P98 sits in a loop of the enamine deaminase RidA from Alphaproteobacteria, offering a nonpolar ring just ahead of the acidic stretch D99, P100 and E101.

The target sequence is MAKRKSINYPGFKHENPIPNASRIGNILMSSIISGRDPATSQMPPELDAQVTNIFKQIKLCVEAAGGTVDDIIKVNFWMKDPATGRKALNGEWSTMFPDPESRPARHTLALPQNAANHVTCDFTAVIGG

The starting antibody Fv is VH: QVQLQESGPGLVKPSETLSLTCTVSGFSVSRGIWHWVRQAPGKGLEWLGVILKKGTTKYNTPFTSRLTISVDTSKNQFSLKLSSVTAADTAVYYCAREDKAGFDHWGQGTLVTVSS VL: EIVLTQSPDFQSVTPKEKVTITCRASQSVYDEVHWYQQKPDQSPKLLIKHADTLESGIPSRFSGSGSGTDFTLTINSLEAEDAATYYCQQSHSWPYTFGQGTKLEIK

The predicted pose of the binder on its target:
Amino acid sequence: MAKRKSINYPGFKHENPIPNASRIGNILMSSIISGRDPATSQMPPELDAQVTNIFKQIKLCVEAAGGTVDDIIKVNFWMKDPATGRKALNGEWSTMFPDPESRPARHTLALPQNAANHVTCDFTAVIGG
Amino acid sequence: QVQLQESGPGLVKPSETLSLTCTVSGFSVSRGIWHWVRQAPGKGLEWLGVILKKGTTKYNTPFTSRLTISVDTSKNQFSLKLSSVTAADTAVYYCAREDKAGFDHWGQGTLVTVSS
Amino acid sequence: EIVLTQSPDFQSVTPKEKVTITCRASQSVYDEVHWYQQKPDQSPKLLIKHADTLESGIPSRFSGSGSGTDFTLTINSLEAEDAATYYCQQSHSWPYTFGQGTKLEIK
């Protein structure tokens, strides 16, 4: 059985004792990813800017684990307003996953209205083959 | 600023191969999603195909046996080859970049006439 | 293959009028419809992406709406320079497809 390995990418460190992601064998699962800018560590106030930063970090995370964005099989998003917020994802989503016949599964869930972030995500990847 | 420009012969003989190049400036060809679209005189736009960032290609169904799209990173170009042409392939050919699903940059277009 | 059918094929319009062009998809494409303007002897120009998102630099008189199978491009208060052919395009599935075009002329 392959040993579990903690994966971290530059530009973000959780305050809690959790890694950016965890990998066993071919399976990678990320911790929470927020809209903080990985270069400056600042949280922009606008949803679209948070989405841009999330997609940057998705790429950084899966690459730090030895994979690519093509290895991602599922992305979960949490948003304050899922019904209106899903549309904010689609530009970056289509750019990262341009082949409509080769996209990850996607689920968008609600964040509490008093959450500090407009959006967060996690993802699962299957790396190797 | 991203700019695209088509180049290639304006006249091609029937049964030969149509070959066009799109020169990309202001953006790395290796980081983009590149399309070819054509427009027969007086007609609408017809999507031909795409080359994705990892080199995967997708072609419109009528062209799968005749069309090749490729990238030359050393020249920052991508190209189209359409074999066995007929008069029906006479059109203005456009190269275009896809960004966030839209075609946000287009070349100026080049007319290719297929004639004896 | 997803067929996009535009209506009308042609429309002659007076400046300052509101113009509506429709695009109907043969099956649901959610919001993955984009609109282009093409003036004579010019390349197409992206106006609207994802049904309703105005591209940077496009005048606010242009707007888009719709989801699923029915989409609309609207020009509020038409200007003379808006005389062109307009195309819708879907990116929901391969092959990407365009509508047949709608030509607008100025009276």
């Amino acid at each position: 059985m392959a040993k579990r390995k903690s994966i971290n990418y530059p530009g973000f460190k959780h305050e809690n004792p959790i890694p950016n992601a965890s990998r066993i064998g071919n399976i990678l699962m990320s911790s929470i990813i927020s809209g903080r800018d990985p270069a400056t560590s600042q949280m922009p106030p606008e949803l679209d800017a948070q989405v841009t930063n999330i997609f940057k970090q998705i790429k950084l995370c899966v690459e730090a684990a030895g994979g690519t964005v093509d290895d991602i099989i599922k992305v979960n998003f949490w948003m304050k307003d899922p019904a209106t917020g899903r549309k904010a994802l689609n530009g970056e989503w289509s750019t990262m996953f341009p082949d409509p016949e080769s996209r990850p599964a996607r689920h968008t869930l609600a964040l509490p209205q008093n959450a500090a972030n407009h959006v967060t995500c996690d993802f699962t990847a299957v790396i190797g083959g | 600023q991203v700019q695209l420009q088509e180049s290639g012969p304006g006249l091609v003989k029937p049964s030969e191969t149509l070959s066009l190049t799109c020169t990309v400036s202001g953006f790395s060809v290796s980081r983009g999603i590149w399309h070819w679209v054509r427009q027969a005189p007086g007609k609408g736009l017809e999507w031909l195909g795409v080359i994705l960032k990892k080199g995967t290609t997708k072609y419109n169904t009528p062209f799968t046996s005749r069309l090749t799209i490729s990238v030359d990173t050393s020249k920052n170009q991508f190209s189209l080859k359409l074999s066995s042409v007929t008069a029906a392939d006479t059109a203005v050919y456009y190269c275009a970049r896809e960004d966030k699903a839209g075609f946000d940059h287009w070349g100026q277009g080049t007319l290719v006439t297929v004639s004896s | 293959e997803i067929v996009l059918t535009q209506s009308p094929d042609f429309q002659s319009v007076t400046p300052k009028e509101k113009v509506t062009i429709t695009c109907r998809a043969s099956q649901s494409v959610y919001d993955e419809v984009h609109w282009y303007q093409q003036k004579p002897d010019q390349s197409p120009k992206l106006l609207i992406k994802h049904a309703d998102t105005l591209e940077s630099g496009i005048p606010s008189r242009f707007s888009g709406s719709g989801s699923g199978t029915d989409f609309t491009l609207t020009i509020n208060s038409l200007e003379a320079e808006d005389a062109a052919t307009y195309y819708c395009q879907q990116s929901h599935s391969w092959p990407y497809t365009f509508g047949q075009g709608t030509k607008l002329e100025i009276k």

Both the structures and the binding effects described here come from computation, and none has been measured. Antibody residues are marked HC (heavy chain) or LC (light chain) and numbered sequentially along each chain; unmarked residues belong to RidA. Each round mutates the template, meaning the best design so far.

In the starting model, HC I33 and HC L52 rest against P98, LC W94 lies along D99 through E101, and HC K58 pairs with E101. HC K100 reaches G91, E92 and T95. Nearby, LC D31, LC H50 and LC D52 gather around the helical residues K87 and N90, while LC E32 pairs with R103.

Round 1 introduces LC Y30N/T53Y, and the modelled interaction gets weaker. In the template, LC Y30 of CDR-L1 only grazes N90, as LC T53 of CDR-L2 does K87. The variant cannot be placed reliably on the target, and such marginal contacts do not explain the loss. The starting design remains the template.

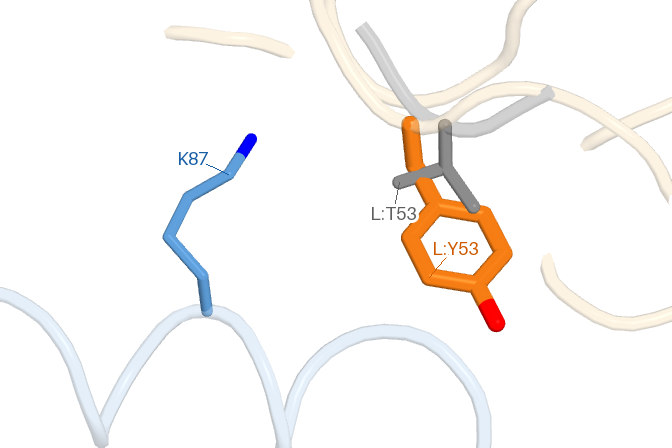
LC T53Y is shown near K87, with the old side chain in gray, the new one in orange and target residues in blue. Only one of the repeated predictions is pictured each time, with dashes for its possible hydrogen bonds; the text goes by what most predictions agree on, which may be fewer bonds.

In round 2, LC D52W/Y96L is expected to hurt considerably and is dropped. LC D52 lies against K87 and forms a salt bridge with it, whereas LC Y96 in CDR-L3 hardly reaches P98. No dependable pose emerges. Exchanging the carboxylate for a bulky neutral indole would remove the charge pair, although either mutation could be responsible.

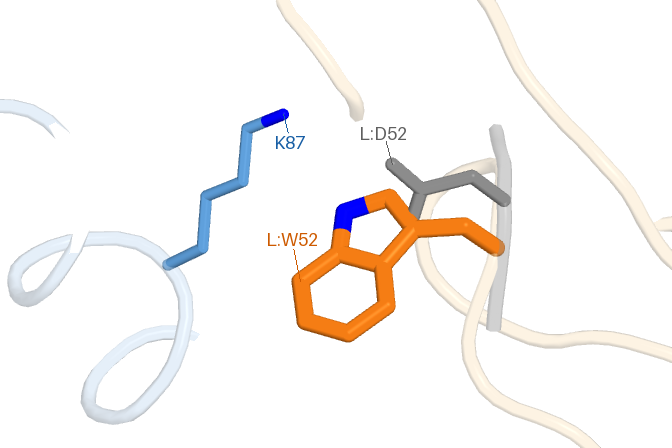
LC D52W is shown with K87.

Round 3 combines HC K54T with LC S93I, making the modelled interaction much weaker, so the template stands. HC K54 in CDR-H2 sits at the fringe of T68 and D70, and LC S93 in CDR-L3 brushes P100. Losing a positive charge near D70 or crowding the loop with a branched side chain might matter, but the variant's placement is too uncertain to tell.

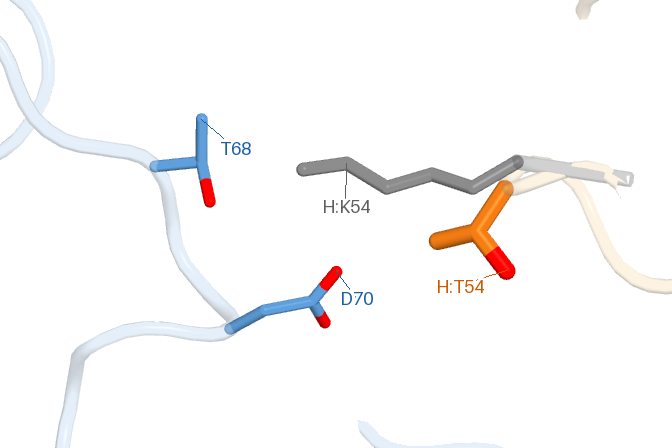
HC K54T is laid onto the template's pose beside T68 and D70.

Round 4 tests HC K100V with LC D52T, a pair expected to hurt badly. HC K100 in CDR-H3 rests on G91, forms a salt bridge with E92 and hydrogen bonds through its backbone to T95; LC D52 pairs with K87. Neither replacement can keep its salt bridge, which may be why no convincing complex results. Neither is retained.

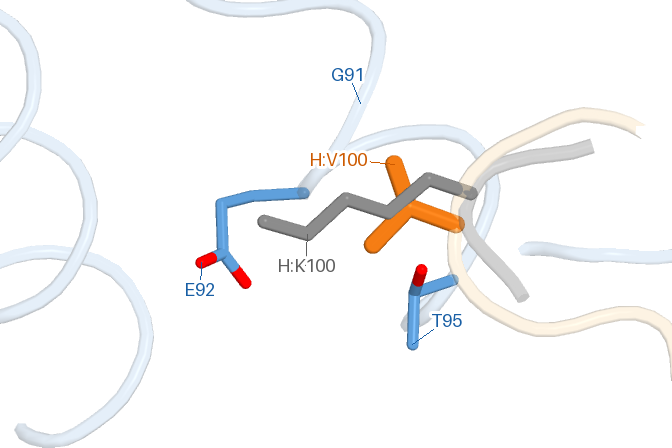
HC K100V is superimposed on the template's pose with G91, E92 and T95.

With HC L52R/A101V in round 5, the modelled interaction becomes far weaker, and the template is unchanged. HC L52 in CDR-H2 presses against P98 and D99, while HC A101 in CDR-H3 skims S94. The variant has no trustworthy pose. Leucine plausibly suits the proline ring better than a long charged side chain does, though valine could also crowd the helix.

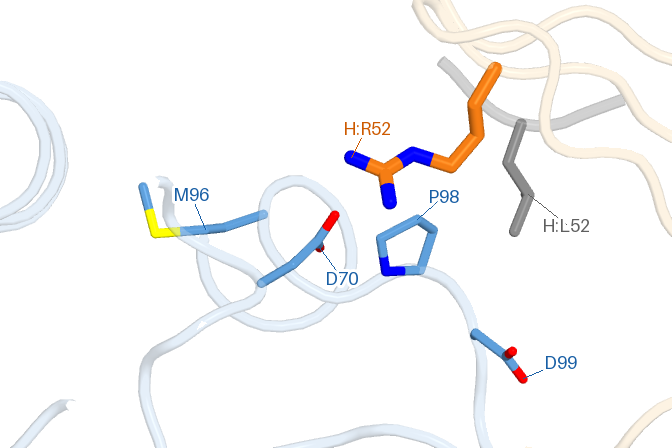
HC L52R is shown among D70, M96, P98 and D99.

Round 6, HC K54R with LC S93G, leaves the modelled interaction about the same. Arginine turns the lysine's glancing contacts into a hydrogen bond with T68 and a closely packed salt bridge with D70. Glycine, like the serine before it, scarcely meets P100. The added contacts bring no net benefit, for reasons the model leaves unclear, and the pair is not carried forward.

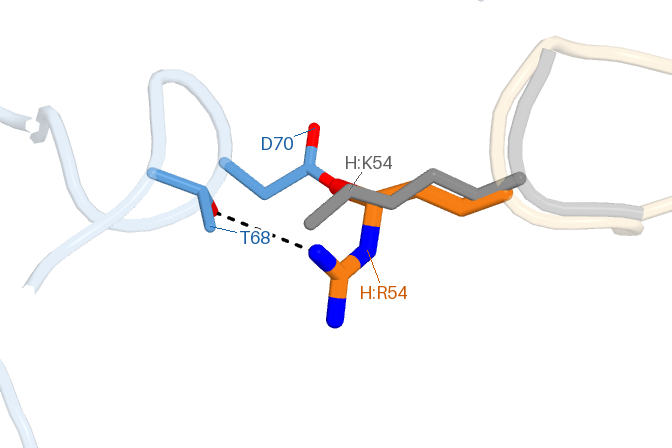
HC K54R is shown with T68 and D70.

Round 7 brings LC D31P/E32A, and the modelled interaction gets stronger. In CDR-L1, LC D31 gives up a salt bridge with K87 and a hydrogen bond with N90, leaving a proline that just brushes N90. LC A32 makes no lasting contact in place of the R103 salt bridge. LC H50 also loses its backbone hydrogen bond to K87, and LC D52 its packing there. These losses do not explain the gain; a stiffer loop or less negative charge near an acidic site might. This variant becomes the template.

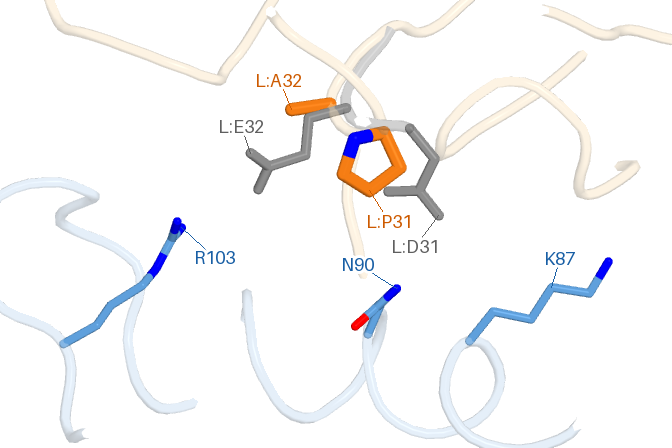
LC D31P/E32A is shown with K87, N90 and R103.

In round 8, HC I33V/D99Y is expected to help and is adopted. The smaller valine in CDR-H1 keeps the contact with P98. In CDR-H3, tyrosine lies against T95, which the aspartate hardly reached. HC L52 also gains packing against D99, while HC K58 loses a salt bridge to that residue. An aromatic surface replacing another negative charge is a plausible source of the gain, but the mutations are not tested separately.

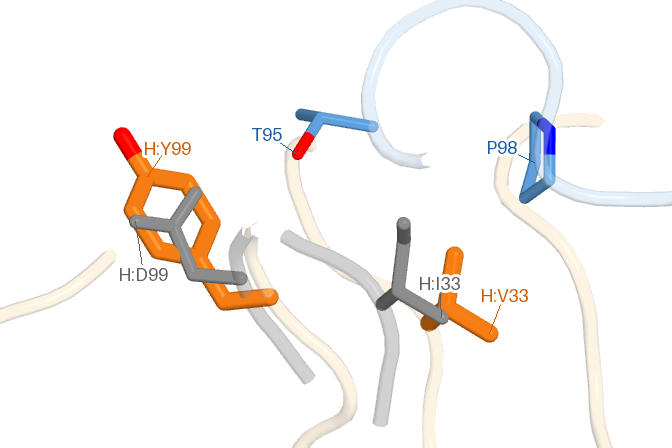
HC I33V/D99Y is shown with T95 and P98.

Round 9 places HC K53R/T56K in CDR-H2, strengthening the modelled interaction. HC K53 hydrogen bonds to the backbone of T95; arginine, with more donors, reaches the backbones of both T95 and M96 and leans on P98. HC K56 forms a salt bridge with D99 where threonine had no consistent contact. Both appear to complement this carbonyl-lined, acidic surface, and both enter the template.

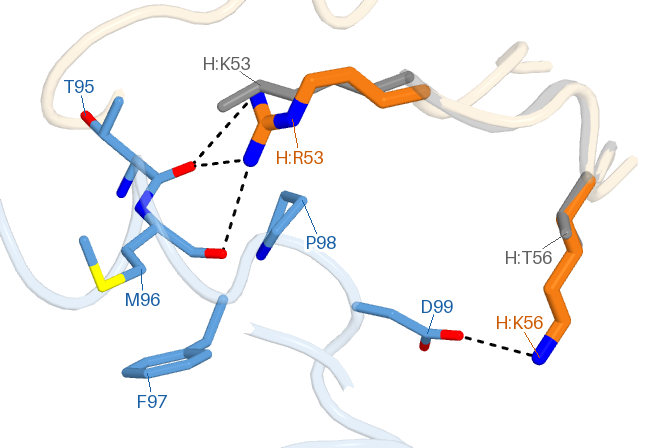
HC K53R/T56K is shown with T95, M96, F97, P98 and D99.

HC K54Y with LC W94K, in round 10, is expected to hurt severely and is set aside. By now HC K54 hydrogen bonds to T68 and pairs with D70. LC W94 in CDR-L3 hydrogen bonds to D99 and covers D99, P100 and E101. The variant finds no reliable pose, perhaps because it loses a charge pair and a broad ring surface together.

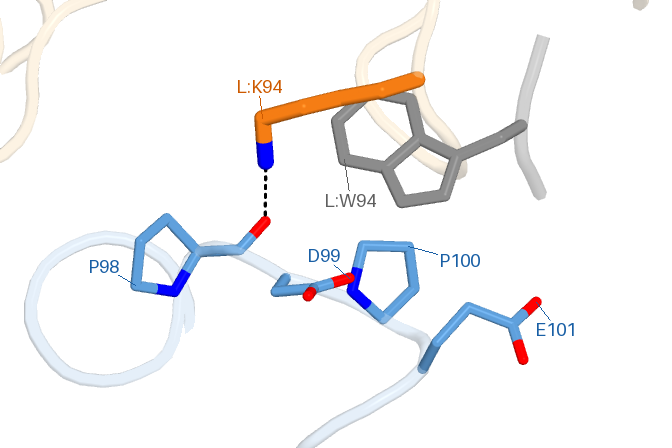
LC W94K is shown with P98, D99, P100 and E101.

Round 11 pairs HC K54N with LC H92F and makes little predicted difference. Asparagine hydrogen bonds to D70, replacing the lysine's salt bridge and its bond to T68, while HC R53 loses its packing against P98. LC F92 in CDR-L3 stays as peripheral to P100 as the histidine. A neutral donor therefore seems tolerable at HC 54, at least in this pairing. The template is kept.

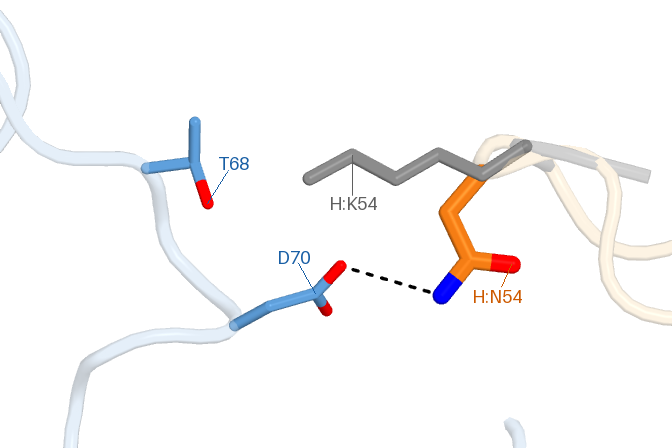
HC K54N is shown with T68 and D70.

Round 12 repeats HC K54N, now with LC D52K, and the modelled interaction weakens. The heavy-chain contacts change just as in round 11, but LC K52 no longer engages the target, so the K87 salt bridge is gone. The comparison points to the charge reversal near K87 as the likely cost, although LC H92F is also absent. The variant is discarded.

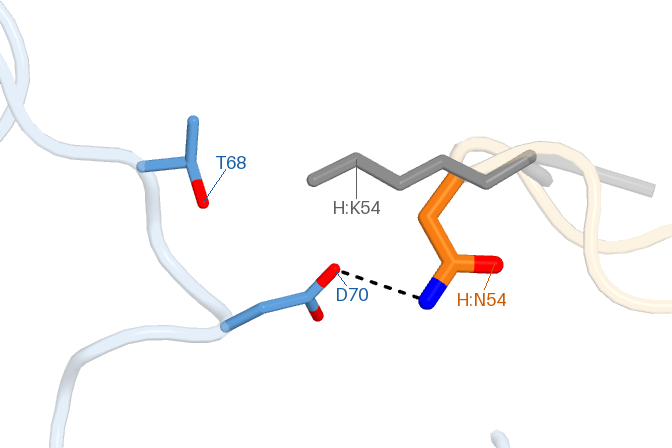
HC K54N is drawn beside T68 and D70 in this round's variant.

In round 13, HC K56R with LC W94R makes the modelled interaction much weaker and is not kept. HC R56 only grazes D99, with which lysine formed a salt bridge. LC R94 packs and pairs with D99 instead, but abandons the tryptophan's contacts with P100 and E101, and HC K58 loses its bridge to E101. One new charge pair apparently cannot replace the ring and the two lysine bridges.

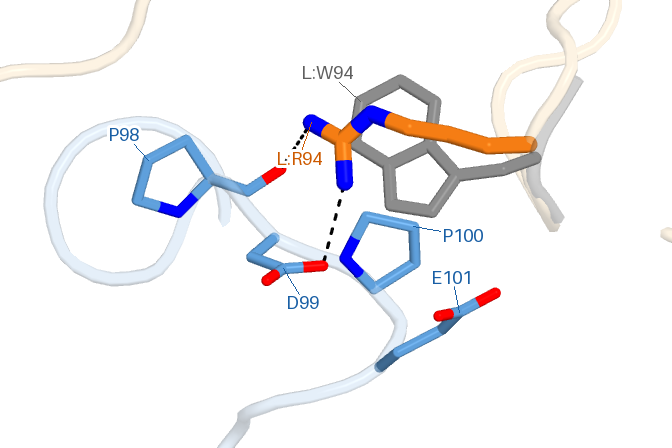
LC W94R is shown with P98, D99, P100 and E101.

Round 14 joins HC K100S to LC W94Y and is expected to help. Serine forgoes the E92 salt bridge but keeps the G91 packing and the backbone bond to T95, adding a hydrogen bond to the backbone of G91. Tyrosine still covers P100 and E101 while releasing D99. HC K56 now packs against D99 and gains a salt bridge with E101, possibly because the smaller ring leaves it room. Both mutations are carried forward, their separate shares unknown.

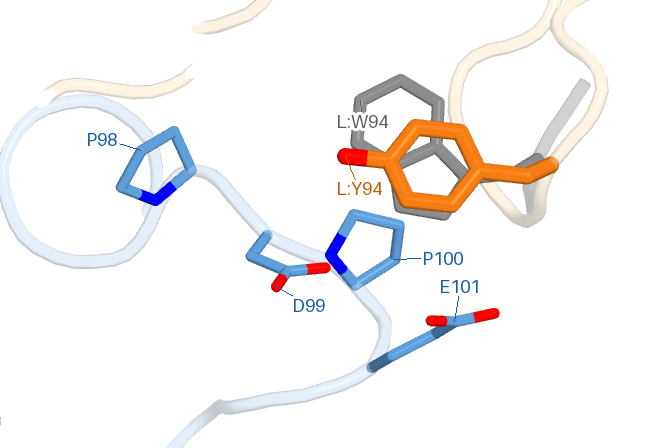
LC W94Y is shown with P98, D99, P100 and E101.

Round 15 tries HC Y99S with LC Y94K, and the modelled interaction weakens sharply, leaving the template as it is. The mutations remove the rings that cover T95 and the P100 and E101 pair, respectively, and no credible pose remains. All three variants with a basic residue at LC 94 fare badly, suggesting a need for an aromatic ring, though each carries a second mutation.

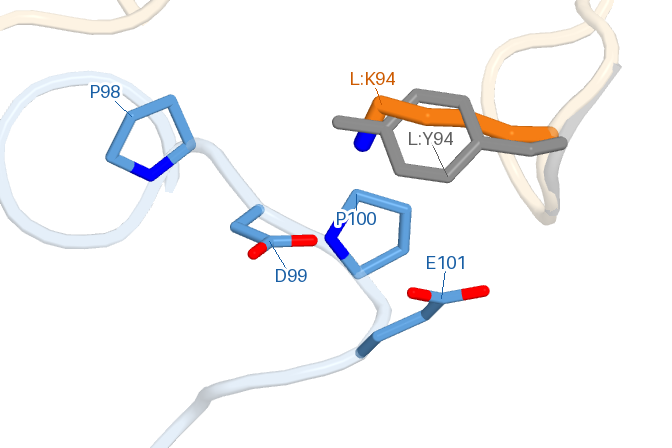
LC Y94K is laid onto the template's pose with P98, D99, P100 and E101.

The best design overall comes from round 14 and carries HC I33V/K53R/T56K/D99Y/K100S and LC D31P/E32A/W94Y. Its interface is modelled with confidence, and its predicted interaction is far stronger than that of the start.

Its sequence is VH: QVQLQESGPGLVKPSETLSLTCTVSGFSVSRGVWHWVRQAPGKGLEWLGVILRKGKTKYNTPFTSRLTISVDTSKNQFSLKLSSVTAADTAVYYCAREYSAGFDHWGQGTLVTVSS VL: EIVLTQSPDFQSVTPKEKVTITCRASQSVYPAVHWYQQKPDQSPKLLIKHADTLESGIPSRFSGSGSGTDFTLTINSLEAEDAATYYCQQSHSYPYTFGQGTKLEIK

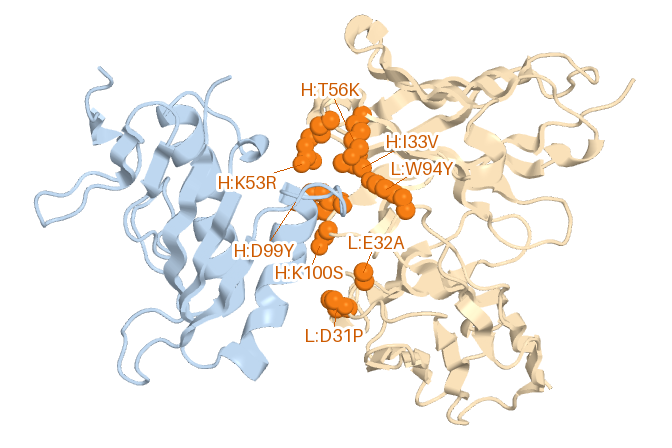
The final complex is shown with RidA in pale blue, the antibody in pale orange and the side chains that differ from the start as orange spheres.

Against this target, the predictions favor nonpolar contact with the loop prolines, surrounded by positive charge. HC V33 and HC L52 cover P98, with HC R53 alongside bonding to the backbone of T95 and M96. Lysines at HC 56 and HC 58 meet the acidic D99 and E101, while HC 54 offers D70 a lysine, with arginine or asparagine apparently tolerated. Tyrosines suit HC 99, over T95, and LC 94, over P100 and E101. Along the helix, the small HC S100 and HC A101 hydrogen bond to G91, T95 and S94, LC H50 rests on N90, and an acidic LC 52 pairs with K87.

The predictions disfavor variants that replace LC D52, put arginine at HC 52 or trade the LC 94 ring for a basic side chain, although all this evidence comes from paired mutations. They also caution against pursuing salt bridges for their own sake, since the best design does without those first made by LC D31, LC E32 and HC K100.